Q: The target is a bacterial general secretion pathway GspH domain-containing protein: MTGIDRFICAAAQVQMCIENDSCYTASAWELNVPDFVVIDLDKKVVSTTKASGLNRSTTFTSVSKSNGTLFLQGVEAGRAFSFVIDEATGRMTVAVARDGITVNVFGACTATNI

The starting antibody Fv, numbered sequentially along each chain, is: VH: QVQLQQSDAELVKPGASVKISCKASGYTFTSPIMHWAKQKPEQGLEWIGYIFVSSGNSKYNEKFKGKATLTADKSSSTAYMQLNSLTSEDSAVYFCKRFPPDHWGQGTTLTVSS VL: DIQMTQSPASLSVSVGETVTITCRASENIGYGMAWYQQKQGKSPQLLVYAISKLADGVPSRFSGSGSGTQYSLKINSLQSEDFGSYYCQHNSFMTATFGGGTRLEIK

Predicted structure:
Amino acid sequence: MTGIDRFICAAAQVQMCIENDSCYTASAWELNVPDFVVIDLDKKVVSTTKASGLNRSTTFTSVSKSNGTLFLQGVEAGRAFSFVIDEATGRMTVAVARDGITVNVFGACTATNI
Amino acid sequence: QVQLQQSDAELVKPGASVKISCKASGYTFTSPIMHWAKQKPEQGLEWIGYIFVSSGNSKYNEKFKGKATLTADKSSSTAYMQLNSLTSEDSAVYFCKRFPPDHWGQGTTLTVSS
Amino acid sequence: DIQMTQSPASLSVSVGETVTITCRASENIGYGMAWYQQKQGKSPQLLVYAISKLADGVPSRFSGSGSGTQYSLKINSLQSEDFGSYYCQHNSFMTATFGGGTRLEIK
């Protein structure tokens, strides 16, 4: 997906870690994680799909690229998030931090205009 | 079959403390979060707080800090809620609720005599 | 903390009517909207989770919808067993705030 400005990303594994506790595998909905997000690099926006009905959208505070890797940062509803996406493979890792917990999302992205 | 069996109704005097129990069966007690809620007669539900039963980590609705103390005993698969400095405003039905997945205890009626 | 404002507080309706109950959150809650039914003297029973997903065994006449801060529970073709109290909840792993409730009564 190298050179693509808009793409869709799917969550494949979701995990939550709790301060002074274990990590737990959970369903996306249990941790308020969308099953799919749409990333628009021109607008610097991550949004939910129309099919989900969630109607959520957030502007990235930082978008950068280094050696074929995208780094996207933002804040939403008391959560800081960081996306790392490999443009060649589409592999995605997301780290989300908030008070006393982290949420880790592993998944992949693909072009929406194939 | 999942069961959350709560302790029997309590009649107590103002100023006393009470400890309500919630015994779990039919699932691994150490996996889920246990929530607690309050319902006064003919009124809505109020969330009190939760406890991670494996670690003892807990968090409270600000309204109930100092009023409620949540604990758990893994060996007996039992969660507890202690209510302190009881007043007539504490008279209510109290529920334990696991999450995830969602399941409720039968409720424990507390009457603070006046 | 997130506030949940539920309306109406009560409804008097007839069997066969369509009912809509609304809930407003003080901020965007994402998937975190659930709806419960409670019969008098019983524990609450989950109807809808993640905004619009029906819990197991819930009839298709129930539906949830909404986004952002505005959410609704709709009951099409009300049945006699549907009378009771209904609650919205911001149901997340770490927080569970309830709306004030709606009592649904037979007219």
């Amino acid at each position: 997906m190298t050179g693509i400005d808009r793409f869709i990303c799917a969550a494949a594994q979701v995990q939550m870690c709790i301060e002074n506790d274990s990590c737990y595998t959970a369903s996306a909905w249990e941790l308020n994680v969308p099953d799919f997000v749409v990333i628009d690099l021109d607008k610097k926006v991550v949004s939910t799909t129309k099919a989900s009905g969630l109607n959520r959208s957030t502007t990235f505070t930082s978008v950068s690229k280094s050696n074929g890797t995208l780094f996207l940062q933002g804040v939403e509803a008391g959560r800081a998030f960081s996306f790392v996406i490999d443009e060649a493979t589409g592999r995605m890792t997301v780290a989300v931090a908030r008070d006393g917990i982290t949420v880790n999302v592993f998944g992949a992205c693909t072009a929406t205009n194939i | 079959q999942v069961q959350l069996q709560q302790s029997d109704a309590e009649l107590v005097k103002p100023g006393a403390s009470v400890k309500i129990s919630c015994k779990a069966s039919g699932y691994t007690f150490t996996s889920p979060i246990m929530h607690w809620a309050k319902q006064k007669p003919e009124q809505g539900l109020e969330w009190i707080g939760y406890i991670f039963v494996s670690s003892g980590n807990s968090k409270y609705n600000e309204k109930f800090k100092g009023k409620a103390t949540l604990t758990a005993d893994k060996s007996s698969s039992t969660a507890y809620m202690q209510l302190n400095s009881l007043t007539s405003e504490d008279s209510a039905v109290y529920f334990c609720k696991r999450f995830p997945p969602d399941h409720w205890g039968q409720g424990t009626t507390l009457t603070v005599s006046s | 903390d997130i506030q949940m404002t539920q309306s109406p507080a009560s409804l008097s309706v007839s069997v066969g009517e369509t009912v809509t109950i609304t809930c407003r959150a003080s901020e965007n809650i994402g998937y975190g909207m659930a709806w419960y039914q409670q019969k008098q003297g019983k524990s609450p029973q989950l109807l809808v989770y993640a905004i619009s997903k029906l819990a197991d065994g819930v009839p298709s006449r129930f539906s949830g919808s909404g986004s952002g801060t505005q959410y609704s529970l709709k009951i099409n073709s009300l049945q006699s067993e549907d009378f009771g109290s209904y609650y919205c909840q911001h149901n997340s792993f770490m927080t569970a705030t309830f709306g004030g409730g709606t009592r649904l009564e037979i007219k």

A: All structures and binding outcomes here are computed predictions, not measurements.

Q: After light F93Y, how does predicted binding compare with the starting design?

A: It is comparable. In CDR-L3, either ring rests against target M16, E30 and L31. Tyrosine adds contact with target A26 and a backbone-to-backbone hydrogen bond with E30, without a clear benefit. The starting sequence remains the working design.

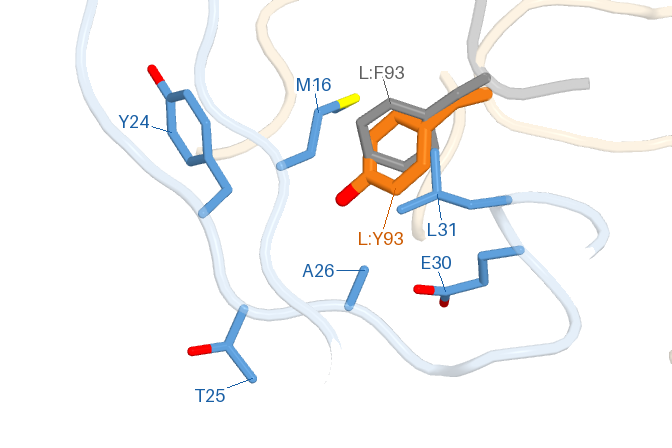
Light F93Y near target M16, A26, E30 and L31, with the old side chain gray, the new one orange and target residues blue. Each close-up shows one of several predicted models, with close polar atoms joined by dashes; the text goes by what most predictions agree on, which may be fewer bonds.

Q: Is the antibody predicted to bind worse with light Y49V?

A: No, about the same. Valine at this framework position touches target W29 as tyrosine does, so a ring seems unnecessary. Light K53 also reaches W29, while heavy S54 loses its hydrogen bond to target Y24. The substitution is not kept.

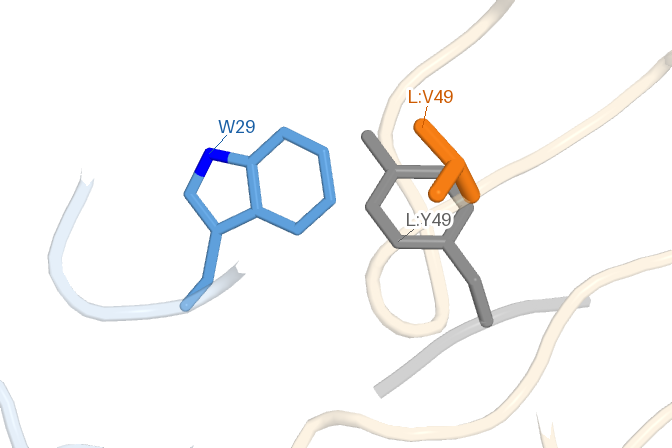
Light Y49V beside target W29.

Q: Do heavy P101G and light M94E together help or harm predicted binding?

A: They help. In CDR-H3, proline has no steady target contact, whereas glycine forms a backbone hydrogen bond to target E30, perhaps because it offers flexibility and the amide hydrogen that proline lacks. In CDR-L3, glutamate trades methionine's nonpolar contact with target I101 for a salt bridge with target R98. Light K53 also pairs with target D35, though heavy S54 and N57 lose hydrogen bonds. Neither substitution can take sole credit, and both enter the working design.

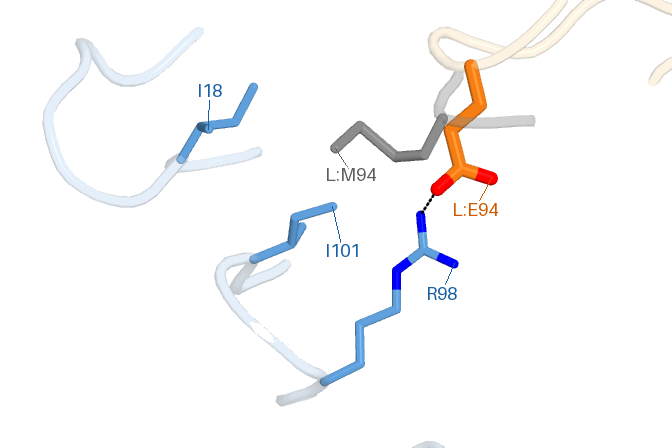
Light M94E with target I18, R98 and I101.

Q: How does heavy P32Y compare with the working design in the predictions?

A: It binds comparably. Proline and tyrosine both only graze target Y24 from CDR-H1, so the larger ring appears to add nothing. Proline stays.

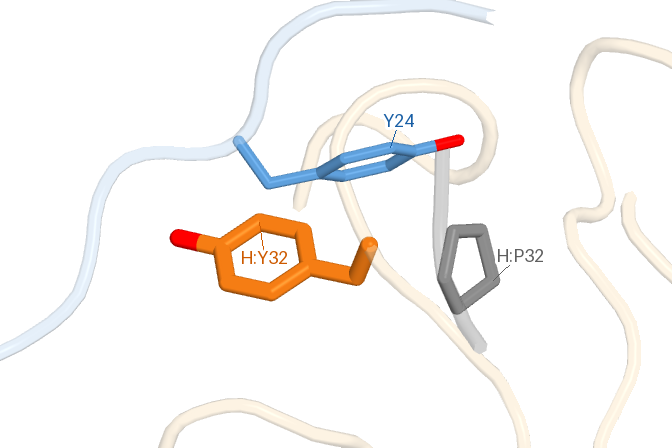
Heavy P32Y near target Y24.

Q: Does light A50P weaken predicted binding?

A: Yes, it binds worse. The CDR-L2 alanine sits against target W29, and proline loses that contact. Light I51 reaches target L54, but light Y31 leaves W29, and heavy I33 and F52 leave target Y24. Proline's constrained backbone may shift how the whole antibody sits. Alanine stays.

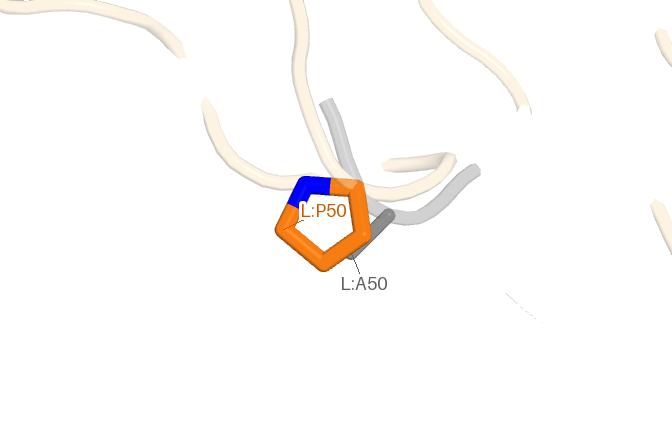
Light A50P, with the old binder laid onto the new pose and no target residue close enough to draw.

Q: Are heavy F52N and S54R expected to help or harm?

A: They harm. In CDR-H2, phenylalanine covers target I18, D21 and Y24, while asparagine offers only a hydrogen bond to D21. Serine skims target D21 and S22, and arginine merely skims C23 and Y24, finding no salt bridge. Lost nonpolar contact is a plausible cause, but arginine may contribute. Both are dropped.

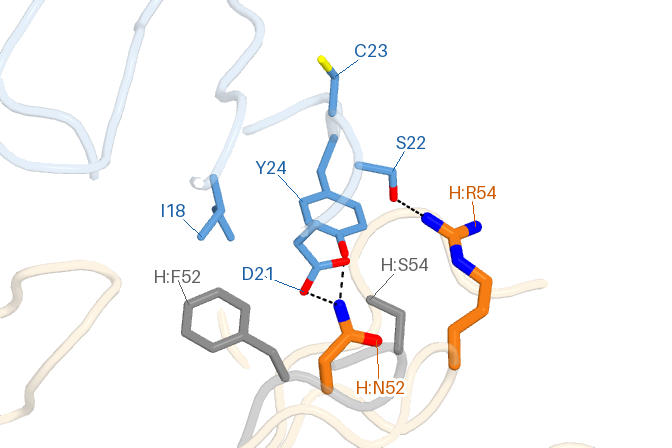
Heavy F52N and S54R with target I18, D21, S22, C23 and Y24.

Q: Where does heavy F52M leave predicted binding?

A: About level with the working design. Methionine keeps the contact with target I18 and gives up those with D21 and Y24. This suggests that nonpolar contact with I18 matters more than the ring itself. Phenylalanine is retained.

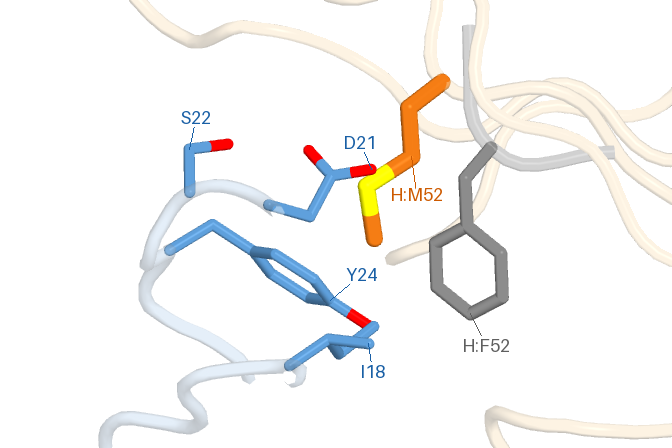
Heavy F52M with target I18, D21, S22 and Y24.

Q: Is the design a weaker predicted binder with heavy F99R and light Y31N?

A: Yes. Arginine in CDR-H3 keeps phenylalanine's contact with target E30 and adds a hydrogen bond to its backbone, but forms no salt bridge. In CDR-L1, tyrosine lies against target W29, P34, D35 and L54 and makes a backbone hydrogen bond to N32; the smaller asparagine retains only W29. Losing either ring could be responsible, and neither substitution is kept.

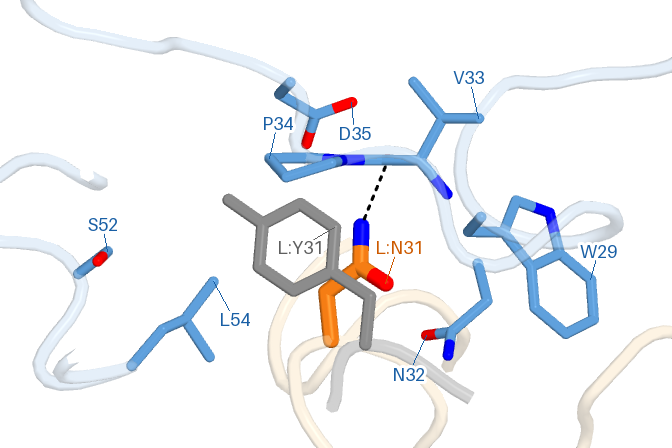
Light Y31N with target W29, N32, P34, D35 and L54.

Q: What about heavy I33Y with heavy S54H: a predicted help or harm?

A: A large harm. In the working design, the CDR-H1 isoleucine leans on target Y24 and the serine lightly brushes D21 and S22. The variant cannot be placed reliably on the target, so its contacts are unknown. The added bulk may crowd this region, but that is a guess. Both are discarded.

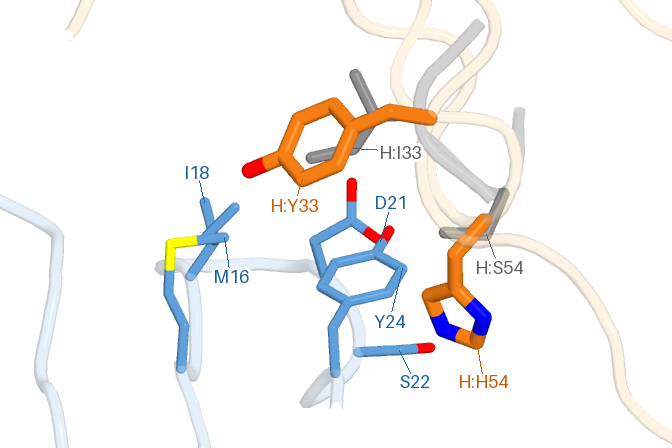
Heavy I33Y and S54H laid onto the earlier design's pose, near target M16, I18, D21, S22 and Y24.

Q: Following heavy S31I, how does predicted binding compare?

A: It is better. The CDR-H1 serine hydrogen-bonds to target S22 and, through backbone, to Y24, which it also touches. Isoleucine makes no steady contact, so its own interactions do not explain the gain. Instead, heavy P32 settles against Y24, heavy I33 moves from Y24 to target M16 and I18, and heavy F52 leaves D21 and Y24. This rearrangement may give a better nonpolar fit. S31I joins the working design.

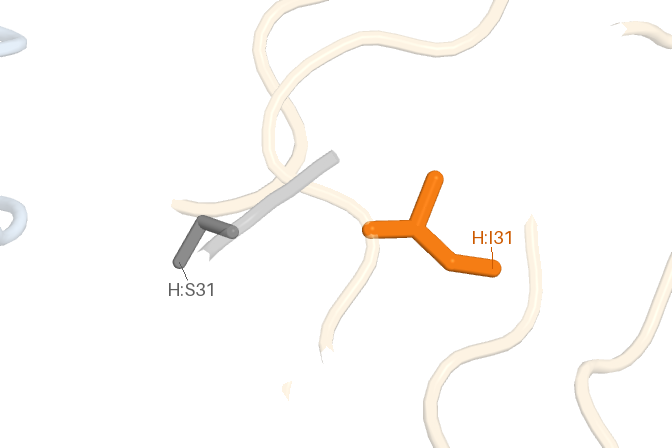
Heavy S31I, with the old binder laid onto the new pose and no target residue near enough to show.

Q: Do heavy I31L and light S52T make it a worse binder in the predictions?

A: No, it binds about the same. Neither position, in CDR-H1 and CDR-L2 respectively, steadily touches the target before or after these conservative substitutions. Light F93 loses contact with target L31 at no evident cost. The working design is unchanged.

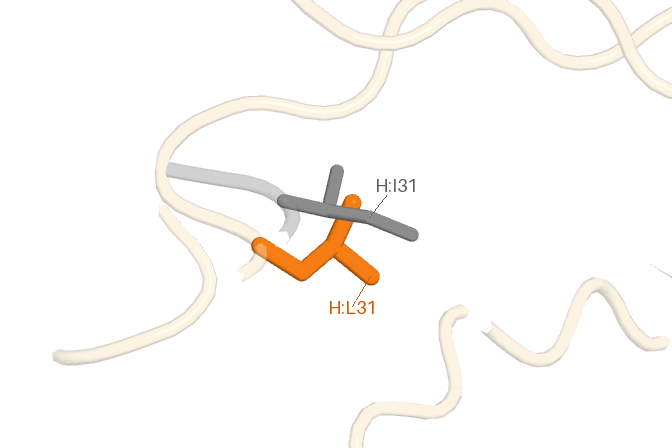
Heavy I31L, with no target residue close enough to draw.

Q: Does combining heavy P32F with light F93E help or harm predicted binding?

A: It harms greatly, leaving no trustworthy binding arrangement. In the working design, heavy P32 meets target Y24, and light F93 nestles among target M16, L31, R98 and I101. Putting a charge into that largely nonpolar patch is the likelier problem, since tyrosine is tolerated at heavy 32 in an earlier design. That position now sits closer to Y24, however, so it cannot be excluded. Neither is kept.

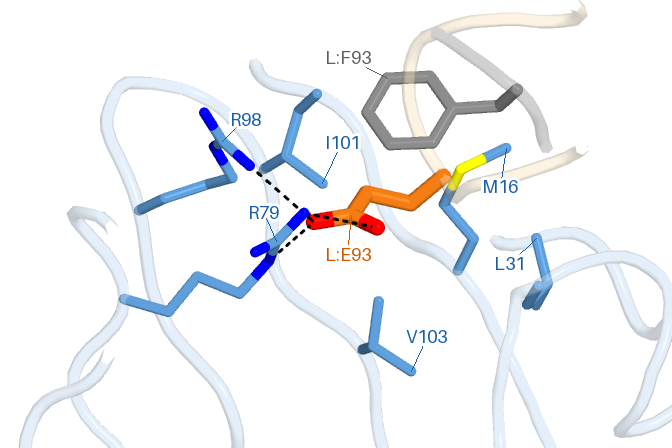
Light F93E with target M16, L31, R79, R98, I101 and V103.

Q: How do light N28D and F93W fare against the working design?

A: Predicted binding is comparable. In CDR-L1, asparagine only brushes target L54, N55 and R56, while aspartate forms a salt bridge with R56. Tryptophan keeps phenylalanine's contacts with target R98 and I101 but loses M16 and L31, and heavy I33 also leaves M16. Gains and losses may cancel, or all may be minor. The pair is not carried forward.

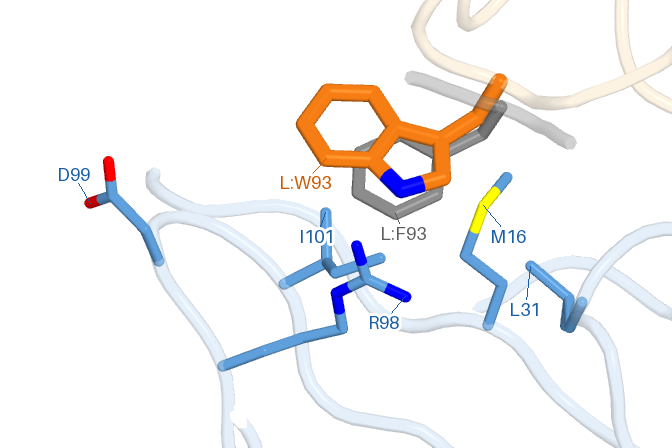
Light F93W with target M16, L31, R98, D99 and I101.

Q: Is predicted binding worse with heavy F99R alone?

A: Yes, far worse. Phenylalanine now lies against target M16, E30 and L31, and with arginine no dependable complex emerges. Despite the acidic E30, this spot seems to need a nonpolar surface, which also fits the earlier loss with F99R and light Y31N. Phenylalanine stays.

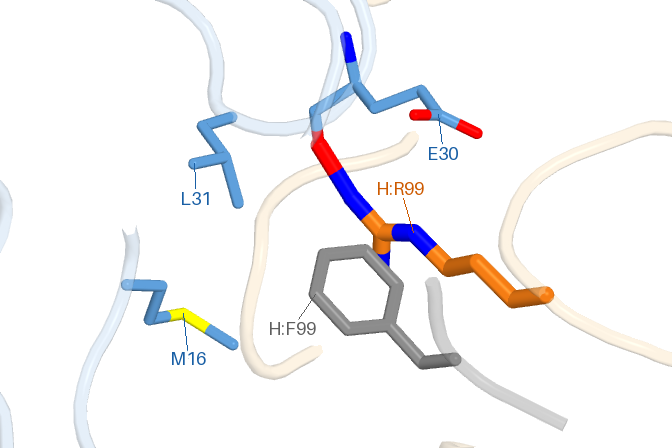
Heavy F99R with target M16, E30 and L31.

Q: Do light G30T and Y31F help or harm, as modelled?

A: They help. Glycine only grazes target N32, L54 and R56, whereas threonine rests against R56. Tyrosine contacts target V33, P34 and L54 and makes a backbone hydrogen bond to N32; phenylalanine instead lies against N32, R56 and R79. Aromatic rings pair well with arginine, which may favor this placement. Light F93 gains a backbone hydrogen bond to N32, and light L46 replaces light A50 against target W29. The credit cannot be divided, and both enter the working design.

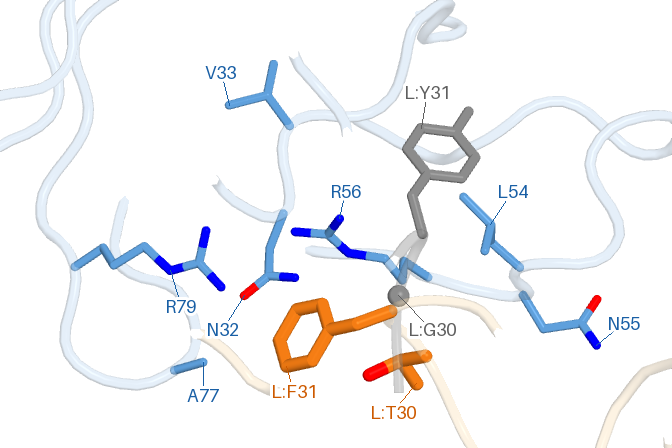
Light G30T and Y31F with target N32, V33, L54, R56 and R79.

Q: With heavy S55T and N57K, how does predicted binding compare?

A: It is about the same. Neither original CDR-H2 residue steadily contacts the target at this stage. Threonine reaches target E19, lysine forms a salt bridge with target D99, and heavy K74 hydrogen-bonds to the backbone of target N20. But heavy S54 loses its own bond to that backbone, and light E94 lies less snugly against target R98, possibly offsetting the gains. Neither is kept.

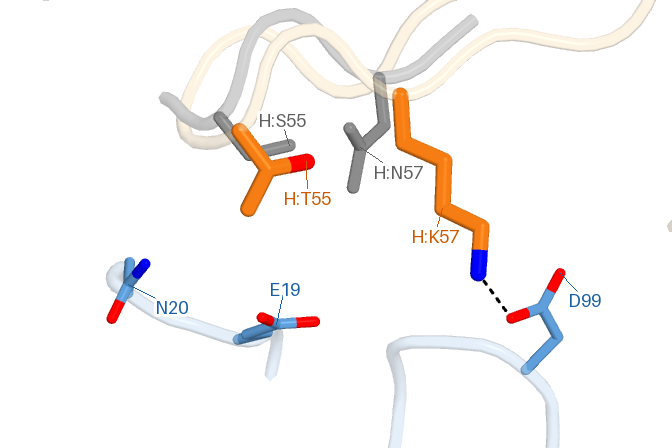
Heavy S55T and N57K with target E19, N20 and D99.

Q: Is the antibody expected to bind worse with light T30D and G32L?

A: Yes, far worse. Aspartate keeps threonine's contact with target R56 and adds a salt bridge. Glycine just skims target L54, while leucine presses against W29 and N32. Light F31 gains target W29 and V33, and heavy S54 bonds to target D21 instead of N20, but light L46 loses W29 and heavy I33 loses M16. The local contacts look favorable and do not explain the drop. Leucine may distort CDR-L1, though neither substitution is isolated. Both are dropped.

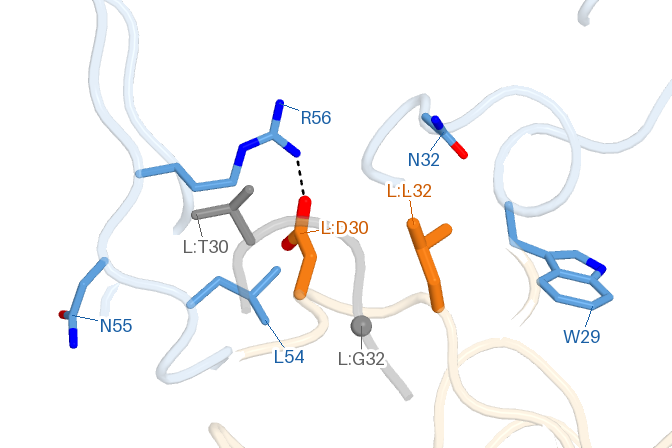
Light T30D and G32L with target W29, N32, L54, N55 and R56.

Q: Which design is best overall?

A: The one carrying heavy S31I and P101G with light G30T, Y31F and M94E. It is predicted to bind far better than the start, with moderate confidence in its interface.

Its sequence is: VH: QVQLQQSDAELVKPGASVKISCKASGYTFTIPIMHWAKQKPEQGLEWIGYIFVSSGNSKYNEKFKGKATLTADKSSSTAYMQLNSLTSEDSAVYFCKRFPGDHWGQGTTLTVSS VL: DIQMTQSPASLSVSVGETVTITCRASENITFGMAWYQQKQGKSPQLLVYAISKLADGVPSRFSGSGSGTQYSLKINSLQSEDFGSYYCQHNSFETATFGGGTRLEIK

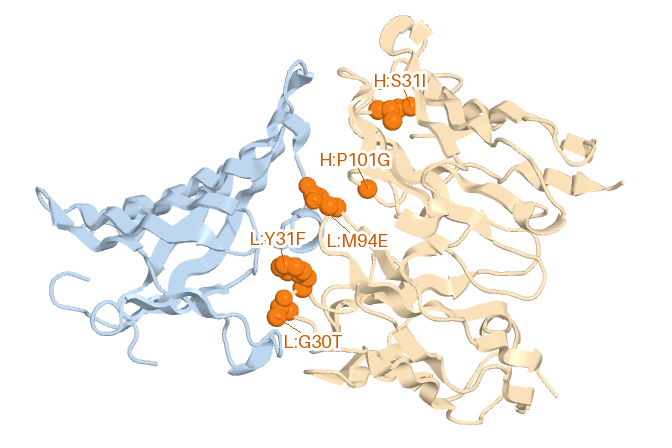
The whole final complex, with the target pale blue, the binder pale orange and side chains that differ from the start as orange spheres.

Q: What does this target want from a binder?

A: The predictions favor a nonpolar center over target M16, I18, L31 and I101, supplied by heavy I33, F52 and F99 and light F93. Heavy 99 has the clearest case for keeping phenylalanine, while heavy 52 tolerates methionine and light 93 accepts other aromatics. Isoleucine or leucine at heavy 31 appears to support this fit indirectly.

Around that center, they favor glycine at heavy 101 for a backbone bond to target E30, and glutamate at light 94 facing target R98. Light T30 and F31 suit target R56, with the ring also reaching R79. Light L46 and Y49 cover target W29, while light K53 and heavy K59 pair with target D35 and D99.

They disfavor arginine at heavy 99 and proline at light 50. Less certainly, since these appear only in pairs, they disfavor charge at light 93, asparagine at heavy 52 or light 31, and added bulk at heavy 33, heavy 54 or light 32. An extra salt bridge to target R56 or D99 does not guarantee better predicted binding.